Side-chain changes in a nanobody directed at a bacterial DUF2479 domain-containing protein

The starting design is a 113-residue nanobody (VHH) modelled against a largely loop-built surface of a bacterial DUF2479 domain-containing protein. All structures here are computer models, and all effects on binding are predicted from them rather than measured. Residues are numbered sequentially along each chain, not by an antibody scheme.

Target: MVDRIKLVQNDTGPQIRVVLSDQVTGNPIDLTGATVTLNFREVDGTTALFSRLAFINPEYAPSGIAYIEWEPGDLDVPAGDYEGEIEVVNATGARETIYEKLRFRVREEIA

Starting design: QVQLQESGGGLVQPGGSLRLSCAASGTTISTNQMGWYRQAPGKERELVASINSRGRTAYAESVEGRFTISRDNVKNTLYLQMNSLKPEDTAMYYCRDYNKMSWGQGTQVTVSS

Computed backbone of the complex, before any changes:
């Protein structure tokens, strides 16, 4: 069971490392020429609250690794449970949606 | 219409320096993920440096410590400072805006004695 990634309202500091693999082969997806997008939404929602490009580090992109970082306003959402769907567009423009979703828990900030 | 225009390439001796520029229009590079790629003849295009909206940078191992990606938000221009250049750095260099999925036309860098 994959634990929920724990977040605090309005934080921008946390970085989420994701490792992306081809479902059929199990091999890392080469992200060198790719764009990787997180579509963040409420659990059971149908529309993303926002979409965020993941950071592509040249050293780790061939290994299927990307990093999600939050912009101001991204986590200005009610406390609760959220999910993220990852979309990869490769160098040739082919799109792949990663089947396994990320799960998030956002809690209230105190100050 | 997004346009990315690279400049600053040229011929330089090993150990020399060049600063590449990528002037952008139709996009705001300060809020976007940007990257520098290069392609040597007969090779695939490789990502050498990236910078995101928060200013986080990362580099290919082959250029780390020698190249620096930066940007000027007022001029809407991305830079690649290339120091300690080697013949292996010879390539066409391209700027990319990841948010717009756009490429520049490239600028040639040739490192030769």
């Amino acid at each position: 069971m994959v634990d929920r990634i724990k977040l605090v309202q309005n934080d921008t500091g946390p970085q989420i490392r994701v490792v992306l693999s081809d479902q059929v082969t199990g091999n890392p997806i080469d992200l060198t020429g790719a764009t990787v997008t997180l579509n963040f939404r409420e659990v059971d929602g149908t529309t993303a609250l926002f979409s965020r490009l993941a950071f592509i580090n040249p050293e780790y992109a061939p290994s299927g690794i990307a990093y999600i970082e939050w912009e101001p306003g991204d986590l200005d959402v009610p406390a609760g449970d959220y999910e993220g769907e990852i979309e990869v567009v490769n160098a040739t423009g082919a799109r792949e949606t990663i089947y396994e979703k990320l799960r998030f828990r956002v809690r209230e900030e105190i100050a | 219409q997004v346009q990315l225009q690279e400049s600053g390439g040229g011929l330089v001796q090993p150990g020399g320096s060049l600063r590449l520029s990528c002037a952008a229009s139709g996009t705001t590079i300060s809020t976007n993920q940007m990257g520098w790629y290069r392609q040597a003849p007969g090779k695939e295009r490789e990502l050498v440096a990236s910078i995101n909206s928060r200013g986080r940078t990362a580099y290919a191992e082959s250029v780390e410590g020698r190249f620096t990606i930066s940007r000027d938000n007022v001029k809407n221009t991305l830079y690649l400072q290339m120091n300690s250049l080697k013949p292996e750095d010879t390539a066409m260099y391209y700027c990319r805006d990841y948010n717009k999925m756009s490429w520049g036309q490239g600028t040639q860098v040739t490192v030769s004695s």

The binder's Gln33 in CDR1 and Ser50, Asn52, Arg56 and Ala58 in CDR2 gather around target Phe55, with Gln33 and Ser50 also hydrogen bonding to the nearby target backbone. CDR2 makes polar contacts with target Glu69 and Glu71, while CDR3 reaches target Gly33, Thr35, Leu53 and Val89. Each variant is made from, and compared with, the best design so far, called the reference. Changes always refer to the binder.

With p.Ser53His/p.Ala58Lys/p.Tyr59Phe, all in CDR2, predicted affinity falls sharply. In the reference, Ser53 hydrogen bonds to target Glu71, Ala58 rests against target Phe55 and Asn57, and Tyr59 only grazes the target. The variant cannot be placed reliably. Larger side chains at 53 and 58 may crowd the interface, but their effects cannot be separated.

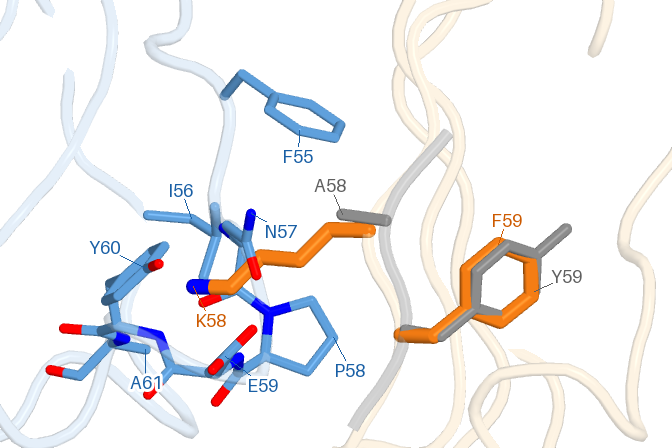
Changes p.Ala58Lys and p.Tyr59Phe are overlaid on the reference pose near target Phe55 to Ala61, with old side chains gray, new ones orange and target residues blue. Here and below, any dashes link polar atoms that lie close in one sampled model; the text goes by what most predictions agree on, which may be fewer bonds.

Predicted affinity also falls steeply for p.Gln33Leu/p.Arg54Asn/p.Thr57Asp, which has no dependable bound model. Leucine cannot reproduce the hydrogen bonds from Gln33 to the backbone of target Ala54 and Ile56. Asparagine lacks the reach of Arg54, which bonds to the backbone of target Thr12, and Asp57 adds a charge near target Phe55. Any of these could contribute.

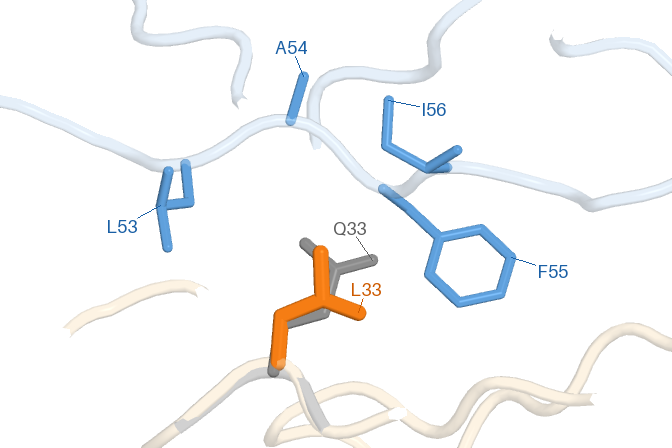
Change p.Gln33Leu is overlaid on the reference pose beside target Leu53 to Ile56.

The single change p.Arg56Met brings a large fall in predicted affinity. Arg56 lies against target Phe55 and forms a salt bridge with target Glu69. Methionine offers a long chain without the charge, and its binding mode is uncertain, suggesting that nonpolar contact is insufficient here.

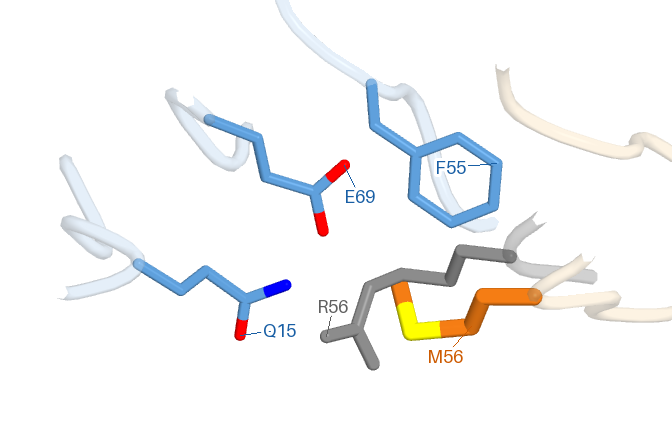
Change p.Arg56Met is shown with target Gln15, Phe55 and Glu69.

For p.Tyr59Leu/p.Arg96Ile/p.Tyr98Lys, predicted affinity falls a long way. In the reference CDR3, Arg96 hydrogen bonds to the backbone of target Gly33 and Tyr98 leans on target Thr35. An isoleucine side chain cannot make that bond, but with combined changes and no trustworthy pose, the cause remains open.

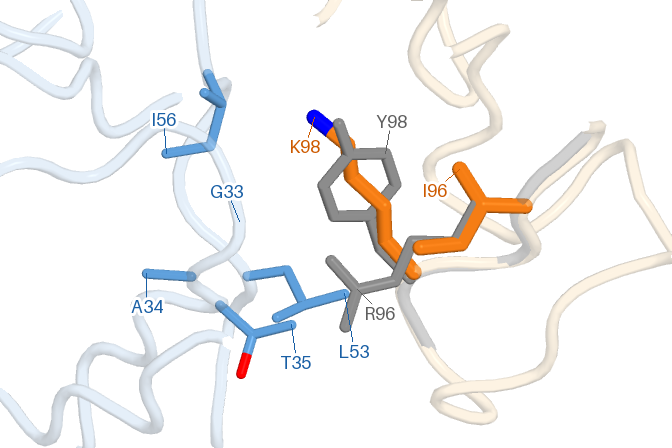
Changes p.Tyr98Lys and p.Arg96Ile are overlaid on the reference pose near target Gly33, Thr35 and Leu53.

Under p.Arg56Tyr, predicted affinity falls heavily, and the binder's placement is unresolved. Tyrosine could in principle stack with target Phe55, but it cannot form the salt bridge to target Glu69, and its rigid ring may position the hydroxyl poorly for a substitute bond.

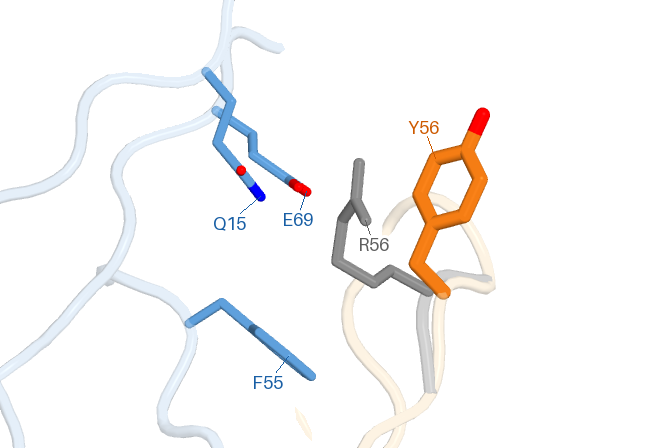
Change p.Arg56Tyr is overlaid on the reference pose with target Gln15, Phe55 and Glu69.

A large fall in predicted affinity follows p.Gln33Val, again without a reliable complex. Valine is short, branched and nonpolar. The result suggests that the glutamine amide's bonds to the backbone of target Ala54 and Ile56 matter in their own right.

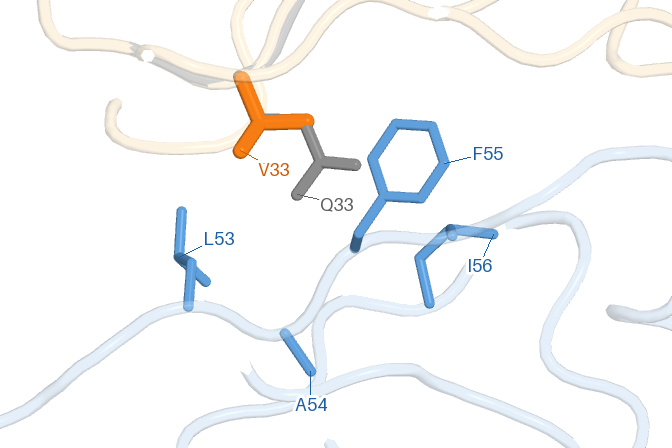
Change p.Gln33Val is overlaid on the reference pose beside target Leu53 to Ile56.

With p.Met101Arg in CDR3, predicted affinity rises. Arginine preserves methionine's contact with target Thr35 and Val89 and adds a hydrogen bond to Thr35, while binder Tyr98 gains contact with target Ile56. A long chain with a polar tip appears to suit this partly polar strand surface. This variant becomes the reference.

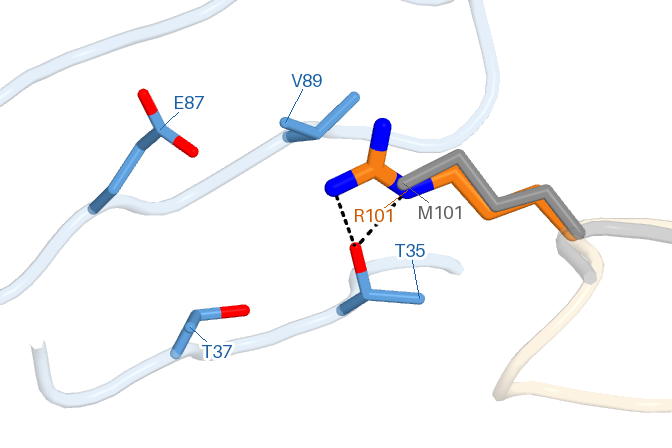
Change p.Met101Arg is shown with target Thr35, Thr37, Glu87 and Val89.

The combination p.Ser50Arg/p.Arg96Tyr/p.Tyr98Thr makes predicted affinity fall sharply and yields no credible pose. It replaces the small Ser50, which bonds to the backbone of target Ile56, with a bulky cation. It also removes the arginine that bonds to target Gly33 and the ring that touches target Thr35 and Ile56. No single change can be blamed.

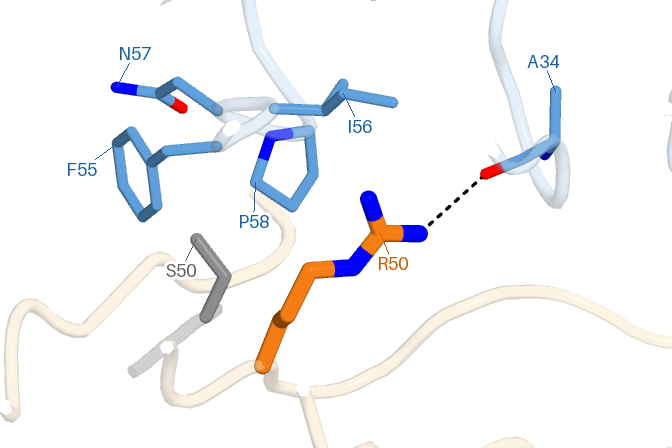
Change p.Ser50Arg is shown with target Ala34 and Phe55 to Pro58.

Predicted affinity rises with p.Ala58Gly. Alanine presses against target Phe55 and Asn57, whereas glycine only brushes them and target Pro58. Binder Ser50 gains contact with Pro58, although binder Arg101 loses its close packing with target Thr35. Removing the methyl group may let CDR2 settle more comfortably. The change joins Arg101 in the reference.

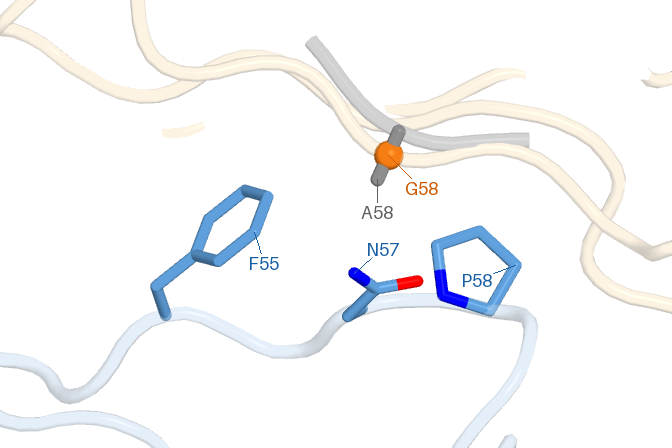
Change p.Ala58Gly is shown with target Phe55, Asn57 and Pro58.

For p.Ser50Asp, the fall in predicted affinity is large and the bound arrangement uncertain. Ser50 sits against target Phe55 and Pro58 while bonding to the backbone of target Ile56. A larger, charged carboxylate is probably costly to bury between these nonpolar rings.

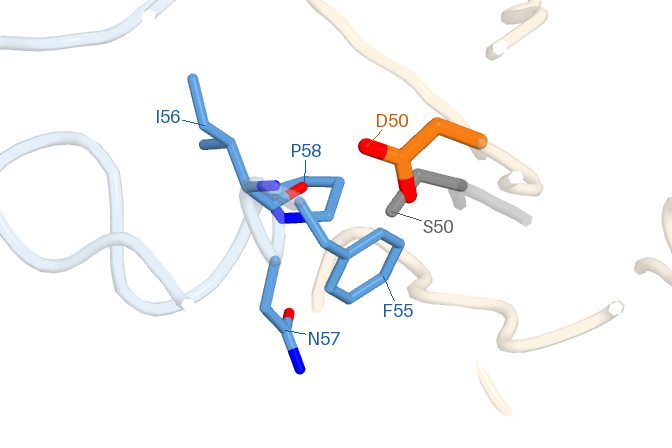
Change p.Ser50Asp is shown with target Phe55 to Pro58.

With p.Gln33Thr, predicted affinity falls far below the reference, and no reliable pose emerges. Threonine can hydrogen bond but is probably too short to span the backbone of target Ala54 and Ile56. Together with the valine result, this suggests a need for both reach and polarity.

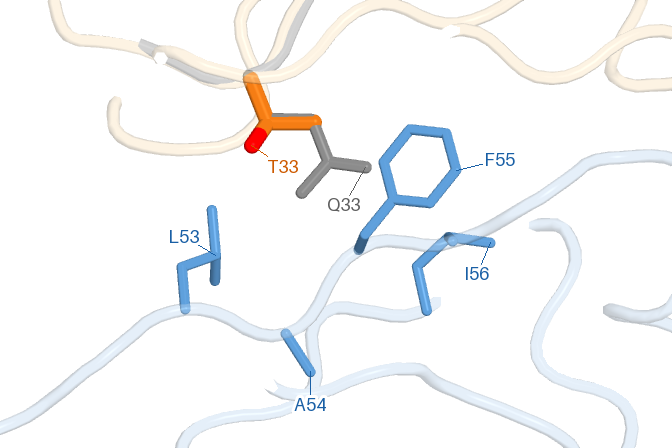
Change p.Gln33Thr is overlaid on the reference pose beside target Leu53 to Ile56.

Introducing p.Gly58Asp causes a steep fall in predicted affinity and leaves the complex poorly defined. Aspartate adds bulk and charge where glycine skims target Phe55, Asn57 and Pro58. Since even alanine is less favored than glycine, limited space is a plausible cause.

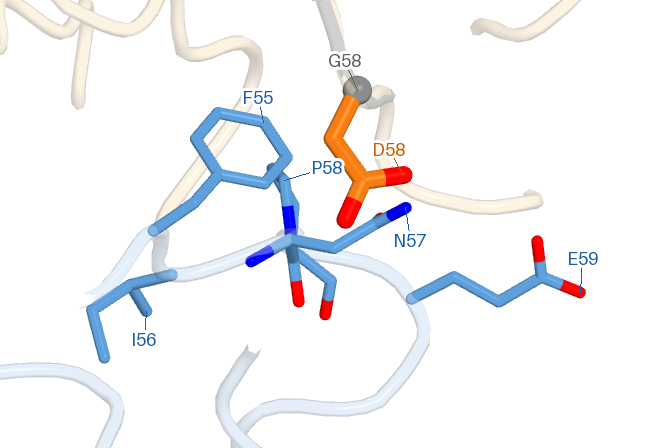
Change p.Gly58Asp is overlaid on the reference pose beside target Phe55 to Glu59.

Predicted affinity falls with p.Arg56Asn, though not drastically. Asparagine retains contact with target Phe55 and replaces the salt bridge to target Glu69 with a hydrogen bond. Keeping a polar link may explain why it costs less than methionine or tyrosine did in the starting design.

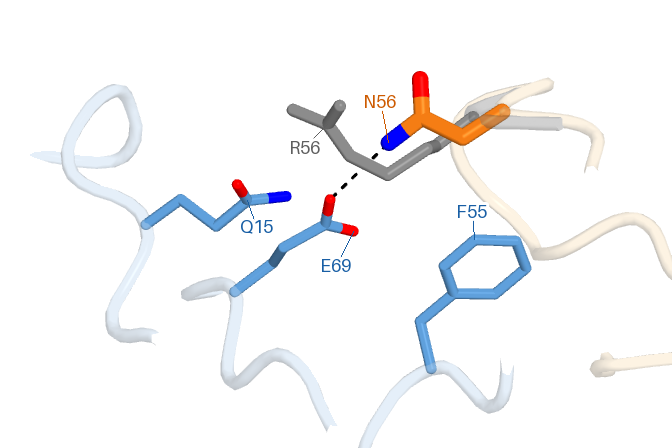
Change p.Arg56Asn is shown with target Gln15, Phe55 and Glu69.

In variant p.Arg54Asn/p.Tyr59Phe/p.Asn99Asp, predicted affinity falls substantially. Arg54 bonds to the backbone of target Thr12 and Trp70 in the reference, whereas Asn54 bonds to target Glu69 instead. Phe59 and Asp99 remain as marginal to the interface as their predecessors. The lost backbone bonds and added net negative charge near target glutamates are possible causes, but neither is isolated.

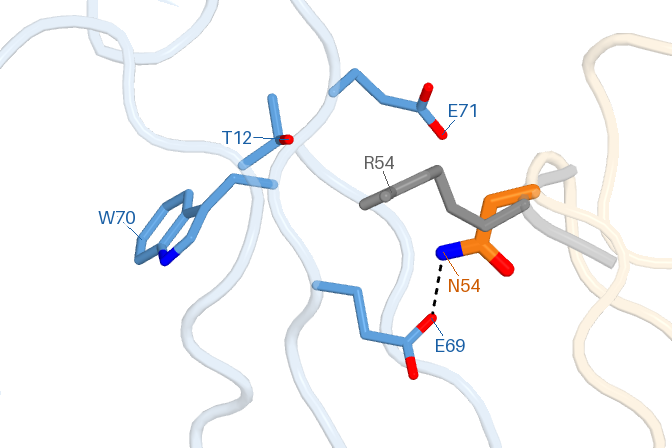
Change p.Arg54Asn is shown with target Thr12, Glu69, Trp70 and Glu71.

The change p.Asn99Tyr in CDR3 produces a large fall in predicted affinity. Tyrosine fits against target Leu53, which asparagine only grazes. However, binder Tyr37 loses its bond to the backbone of target Thr32, and binder Tyr98 loses contact with target Ile56. The ring may displace its neighbors, although these contacts do not clearly explain so large an effect.

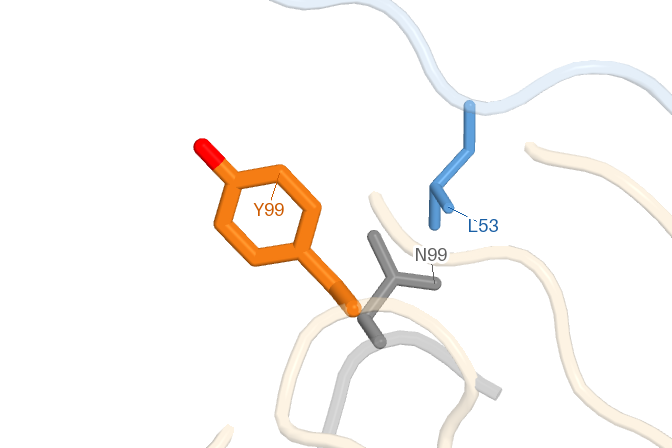
Change p.Asn99Tyr is shown with target Leu53.

With p.Gly58Tyr, predicted affinity falls markedly and the binder has no dependable placement. An aromatic ring might seem a natural partner for target Phe55 and Pro58, but the result agrees with the other changes here in suggesting little room for a side chain.

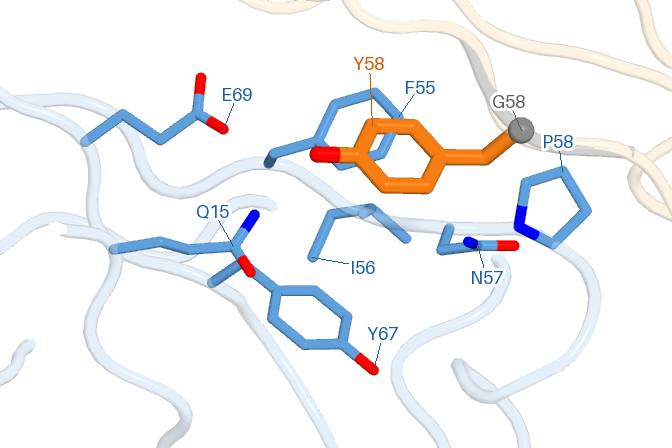
Change p.Gly58Tyr is overlaid on the reference pose near target Phe55 to Glu59, Tyr67 and Glu69.

For p.Thr57Ile/p.Tyr59Phe/p.Tyr98Glu, predicted affinity rises. Ile57, like threonine, only skims target Phe55, while Phe59 gains a backbone-to-backbone hydrogen bond with target Glu59. Glu98 gives up tyrosine's close contact with target Thr35 and Ile56. Elsewhere in the binder, Asn99 settles against target Leu53, Arg101 regains packing with target Thr35, and Tyr37 trades its bond to target Thr32 for contact with target Gly33. The gain may reflect a small rearrangement and cannot be assigned to one change. All three are carried forward.

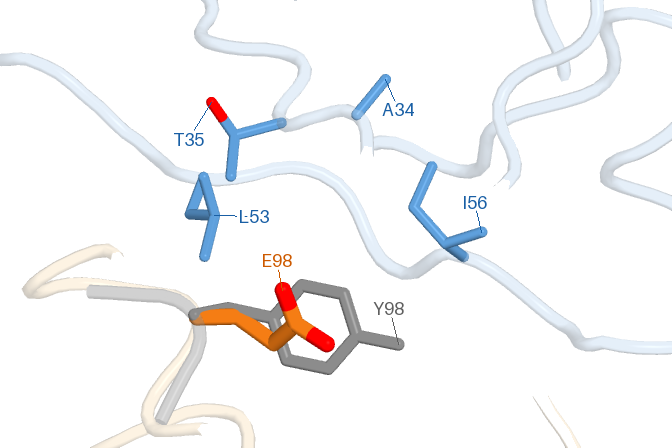
Change p.Tyr98Glu is shown with target Ala34, Thr35, Leu53 and Ile56.

The best design overall is p.Thr57Ile/p.Ala58Gly/p.Tyr59Phe/p.Tyr98Glu/p.Met101Arg. Its predicted affinity is far above that of the starting design, and its interface is modelled with confidence.

Final design: QVQLQESGGGLVQPGGSLRLSCAASGTTISTNQMGWYRQAPGKERELVASINSRGRIGFAESVEGRFTISRDNVKNTLYLQMNSLKPEDTAMYYCRDENKRSWGQGTQVTVSS

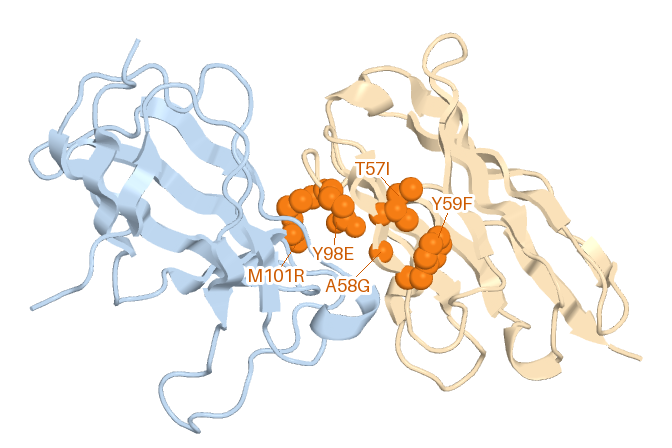
The whole final complex is shown with the target pale blue, the binder pale orange and side chains that differ from the start as orange spheres.

The predictions favor a binder that surrounds target Phe55 while hydrogen bonding to the adjacent backbone. On the binder, this calls for a long amide at 33, a small neutral hydroxyl at 50 and glycine at 58. Arginine is preferred at 56, where it touches target Phe55 and pairs with target Glu69, and at 101, where it spans target Thr35 and Val89. Binder Arg54 and Arg96 bond to the target backbone and seem worth keeping, although they were changed only in combinations. Binder Ile57, Phe59 and Glu98 are supported only as a set. The predictions disfavor short or nonpolar residues at binder position 33, charge at 50, loss of the cation at 56, added bulk at 58 and tyrosine at 99.